Interviewer: The target is the protein with UniProt accession B1L550, or possibly one domain of it: MRLPEELLERARDIHSEAPSHRIKLDRVGSFGLKVPVEFKGFLLLAEADVWVSLPEGRRGVDLSRQVEAIYELSNPPKDPFSLCREAAISLLEKLNYADSSGVSIRFDAPLQDGESLKYYGVEISSIASDEIINKIRVEILGMTACPCTAELIRAYKSSEIAATHTQRSLGILEVSTKAEHPDPDKLASIIERAMSSPLRTYTKRPDEGGLVIRSLSNARLAEDVVREMIHLFLEEFGHLPEDTHILAAVRSMESVHMHDIYAERSFSLDEIRKEISSH

The starting design is an 89-residue minibinder: SEFTVEAERNGVRVTITVTRDGEEIRVTVEIEKDGKRIRFEYRFTSPEKLEKILKEIERIIRLFGADPEEVKRLIEEARRLAEEILERL

How does it sit?

Designer: Every structure and outcome here is a computed prediction, not a laboratory measurement. The binder presents its fourth strand and first helix. On the strand, R39 forms backbone hydrogen bonds with target D130 and I132, while I38 and F40 cover target I89 and I132. From the helix, I60 and F64 also meet target I89. Salt bridges link binder K33, R37, K52, E56 and R59 to target E93, D130, D79, R85 and E86, respectively. This design is our reference, the best so far.

Interviewer: What happens with R37K, I38D and E41Y?

Designer: All lie on the fourth strand. R37 pairs with target D130, I38 rests against target I89 and I132, and E41 grazes the target loops around A179 and P241. Predicted binding is far weaker, so the reference stays. The variant has no reliable placement. Putting a charged aspartate against two isoleucines is a plausible cause, though no mutation is isolated.

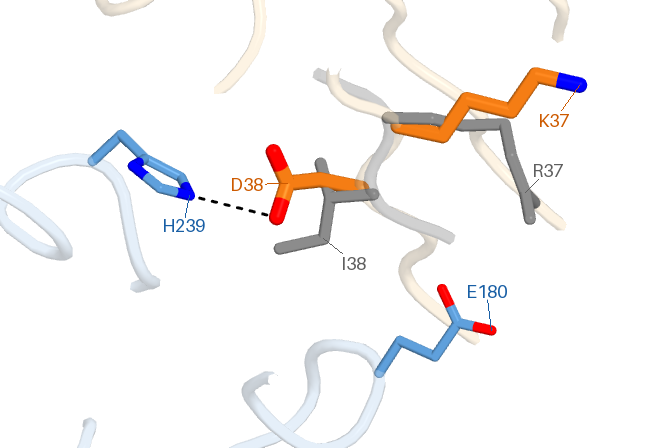
Binder I38D and R37K, overlaid near target E180 and H239, with old side chains gray, new ones orange and target residues blue. Dashes in these pictures mark polar contacts in a single prediction; the text counts only contacts that most of the models share.

Interviewer: And A7I, V14I and E58L?

Designer: These sit on the first strand, second strand and first helix, without lasting target contact. This is expected to be a much weaker binder, and it is dropped. Its position becomes uncertain, which the original contacts don't explain.

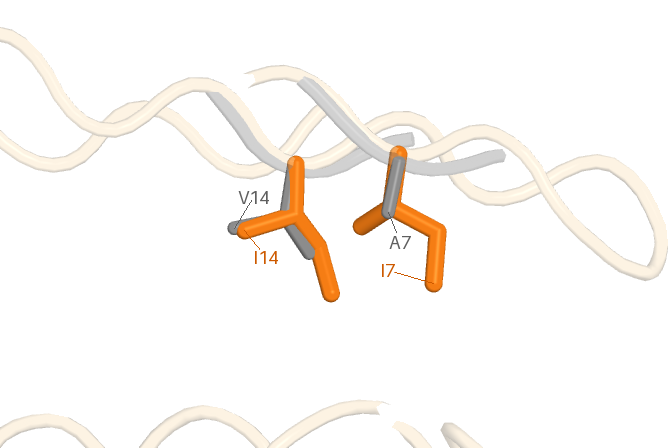
An overlay of binder mutations A7I and V14I.

Interviewer: What about K36S, E41Y and R59A?

Designer: K36, on the fourth strand, hydrogen-bonds to the backbone of target N96. E41 skims the target loops, and R59 pairs with target E86, close to the like charge of target K78. Predicted binding is much weaker, leaving the reference unchanged. No dependable arrangement emerges. Shortening two side chains may remove useful anchors, but the tyrosine could also contribute.

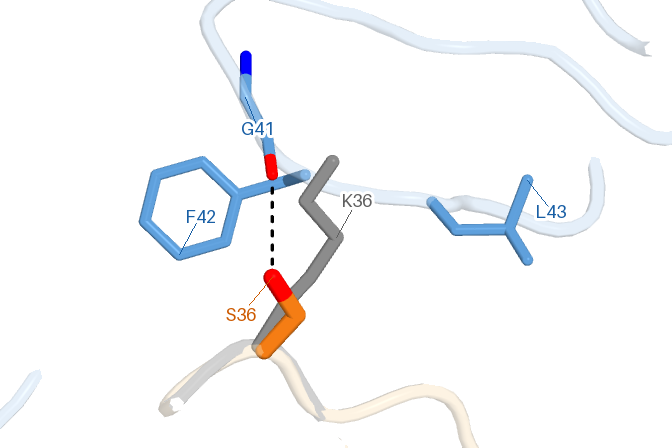
Binder K36S in overlay, with target G41, F42 and L43.

Interviewer: How does the variant with V14I, V27I and K36R fare?

Designer: The valines, on the second and third strands, make no regular target contact, while K36 has its bond to target N96. Predicted binding is far stronger, and this becomes the reference. R36 bonds to the backbone at target N96 and A98 and leans on target L92, while binder K52 packs against target D79. Arginine's broad tip can donate several hydrogen bonds, which probably suits this loop. The isoleucines may also help within the fold.

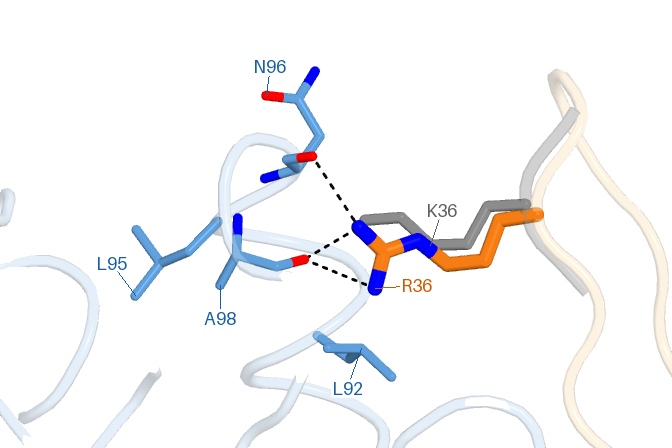
Binder K36R with target L92, L95, N96 and A98.

Interviewer: What do R43V and L63N do?

Designer: R43, on the fourth strand, touches target A179 and P241 and bonds to the backbone of target H239. L63, on the first helix, lies against target S90. The variant is expected to be a weaker binder and is set aside. V43 touches target A179 and makes a backbone hydrogen bond to target E180. N63 bonds to target S90, but binder I38 loses target I132. Perhaps a polar bond is a poor exchange for leucine's packing.

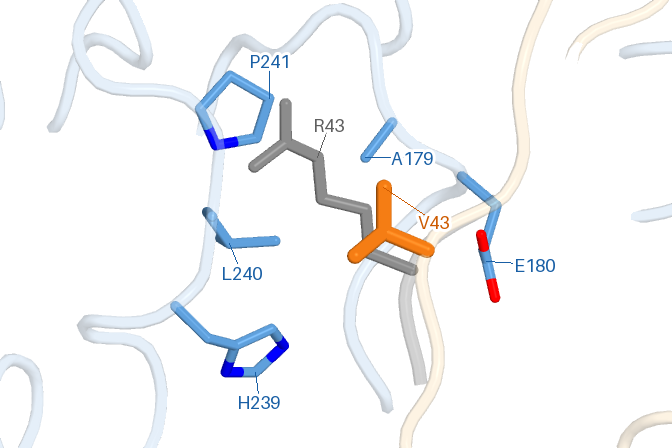
Binder R43V with target A179, E180, H239 and P241.

Interviewer: Suppose R43V comes with E41L and A78L?

Designer: R43 starts with those same contacts, E41 only brushes the loops, and A78, on the second helix, is off the interface. Predicted binding is slightly stronger, so all three enter the reference. L41 packs against target K178 and A179 and pairs its backbone with target E180. V43 contacts target A179 and H239, and its backbone also bonds to E180. Modest hydrophobic side chains may let the strand settle against this loop.

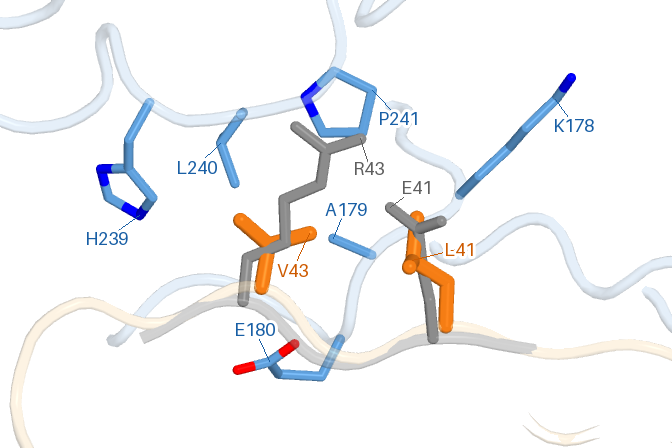
Binder R43V and E41L with target K178, A179, E180 and H239.

Interviewer: What about F64W with L78A?

Designer: F64 lies against target I89 and E93, and L78 has no lasting target partner. This is expected to be a slightly weaker binder, so neither is kept. W64 retains both contacts and adds a hydrogen bond to the backbone of target I89, while binder L63 shifts from target S90 to L73. The larger ring may disturb neighboring packing enough to offset its extra bond.

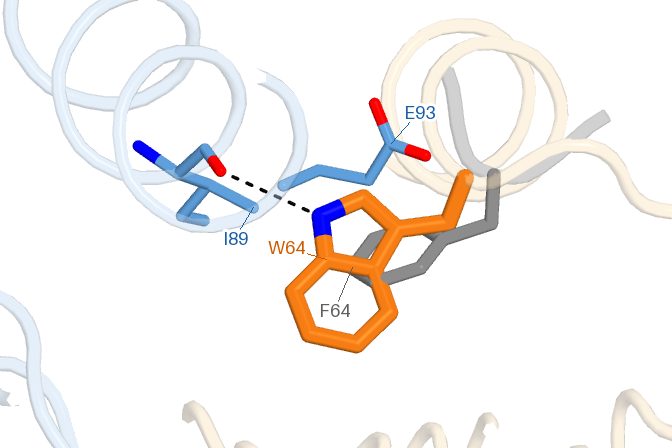
Binder F64W with target I89 and E93.

Interviewer: And R36W with I60F?

Designer: In the reference, R36 bonds to the target backbone at L92, N96 and A98, and I60 fits against target E86 and I89. Predicted binding is far weaker, and the reference stands. The variant cannot be placed with confidence. Tryptophan cannot reproduce arginine's spread of hydrogen bonds, and phenylalanine may crowd the target helix, so either could be responsible.

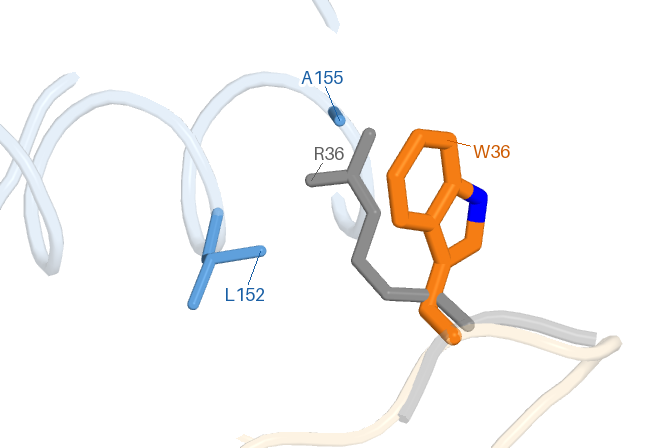
Binder R36W in overlay, with target L152 and A155.

Interviewer: What comes of F44V, I53V and L78A?

Designer: F44, on the fourth strand, and I53, on the first helix, only graze target E180, while L78 is outside the interface. Predicted binding is about the same, and we keep the reference. Neither valine holds a target contact. Binder K52 loses its salt bridge to target D79, while binder E24 and R26 reach target H239, so gains and losses may cancel.

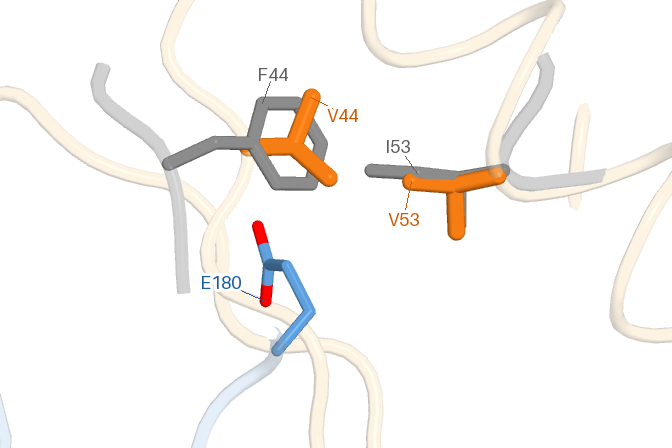
Binder F44V and I53V with target E180.

Interviewer: How about L78A with L81F?

Designer: Both sit on the second helix without steady contact with the target. The variant is expected to be a slightly stronger binder and becomes the reference, restoring alanine at 78. Neither new residue engages the target, so the contacts don't explain the gain.

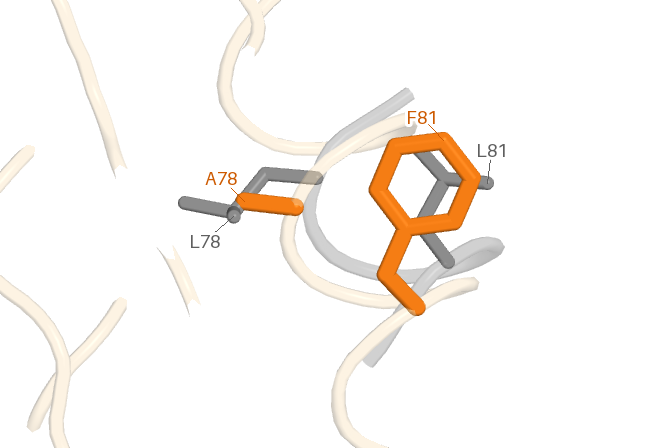
Binder mutations L78A and L81F.

Interviewer: What happens with L63M and R73E?

Designer: L63 touches target S90, and R73, on the second helix, is off the interface. Predicted binding is essentially unchanged, so neither is adopted. M63 reaches target L73 and E86 as well as S90. The cost of ordering a flexible methionine may offset that wider contact.

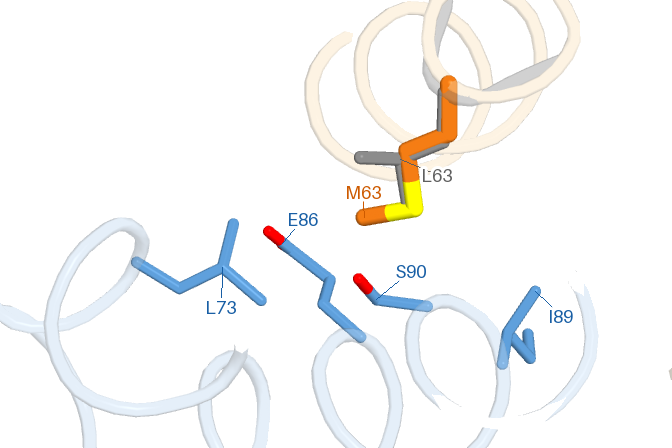
Binder L63M with target L73, E86, I89 and S90.

Interviewer: And L63M alongside L41M and I53Y?

Designer: L63 rests on target S90, L41 meets target A179, and I53 skims target E180. Expected binding stays about level, and the reference holds. M63 again spreads to target L73 and E86, M41 adds target K178, and Y53 packs against target E180. Binder R59 loses its packing on target E86. Extra contact at these positions seems to offer little.

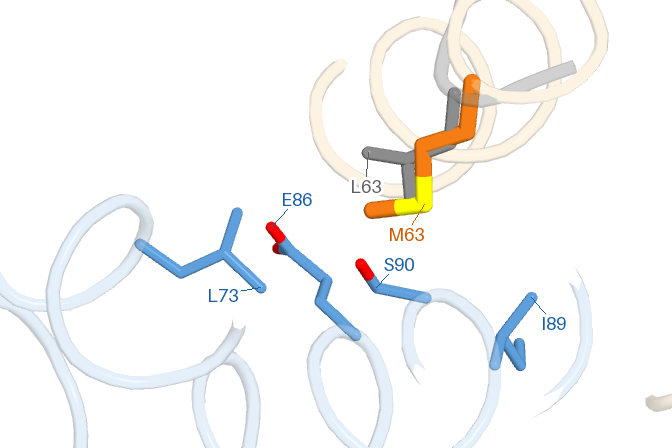
Binder L63M among target L73, E86, I89 and S90.

Interviewer: What does F44I do alone?

Designer: In this reference, F44 has no persistent target contact. Predicted binding hardly moves, and phenylalanine stays. I44 also lacks a target partner, although binder K49 gains a salt bridge to target E180. Position 44 appears to tolerate smaller hydrophobic residues.

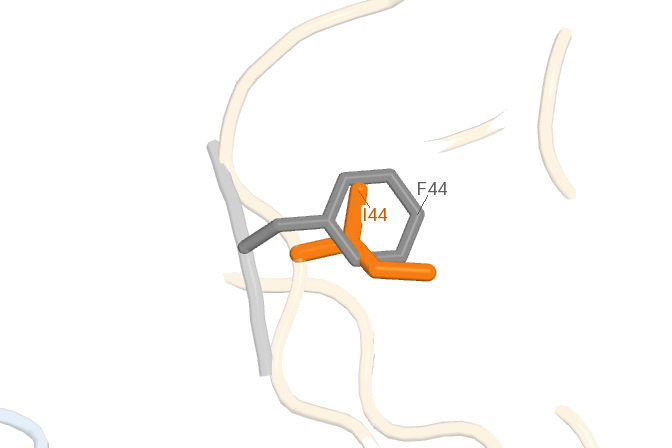
Binder mutation F44I.

Interviewer: And L41Y?

Designer: L41 sits against target A179. With tyrosine, predicted binding is weaker, so leucine remains. Y41 touches target K178, A179 and P241, but binder V43 loses its backbone bond to target E180, and binder K52 its salt bridge to target D79. Binder K49 also nears the like charge of target K186. The bulky ring probably nudges the binder out of position, consistent with the weaker predictions for both earlier variants carrying Y41.

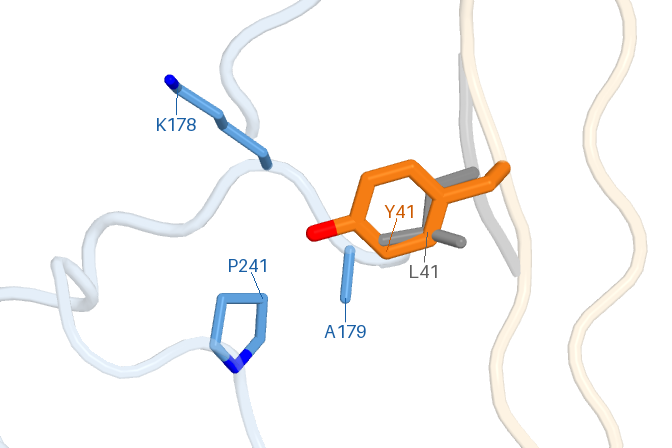
Binder L41Y with target K178, A179 and P241.

Interviewer: Which design is best overall?

Designer: The one carrying V14I, V27I, K36R, E41L, R43V and L81F. It has a confidently modelled interface and is expected to be a far stronger binder than the start: SEFTVEAERNGVRITITVTRDGEEIRITVEIEKDGRRIRFLYVFTSPEKLEKILKEIERIIRLFGADPEEVKRLIEEARRFAEEILERL

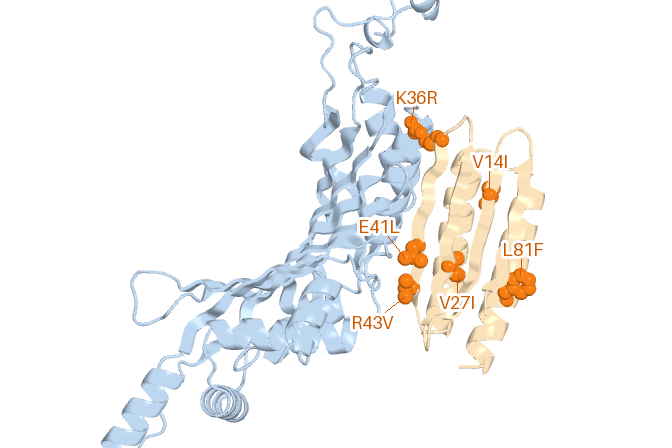
The whole final complex, with the target pale blue, the binder pale orange and side chains that differ from the start as orange spheres.

Interviewer: So what does this target want from a binder?

Designer: The predictions favor a hydrophobic center, with binder I38, F40, I60 and F64 covering the patch around target I89 and I132. Around it, binder K33, K52, E56 and R59 supply complementary charges, and the fourth strand's backbone bonds to target D130 and E180.

They also favor arginine at binder position 36, facing the target backbone near N96, moderate hydrophobic side chains at 41 and 43, and leucine or methionine at 63, though these preferences come from combined mutations. The clearest thing to avoid is tyrosine at 41. Aspartate at 38, serine or tryptophan at 36, asparagine at 63 and extra bulk at 60 or 64 are suspect, without being isolated. Across these predictions, extra contacts seem to help only when the existing packing and backbone bonds largely survive.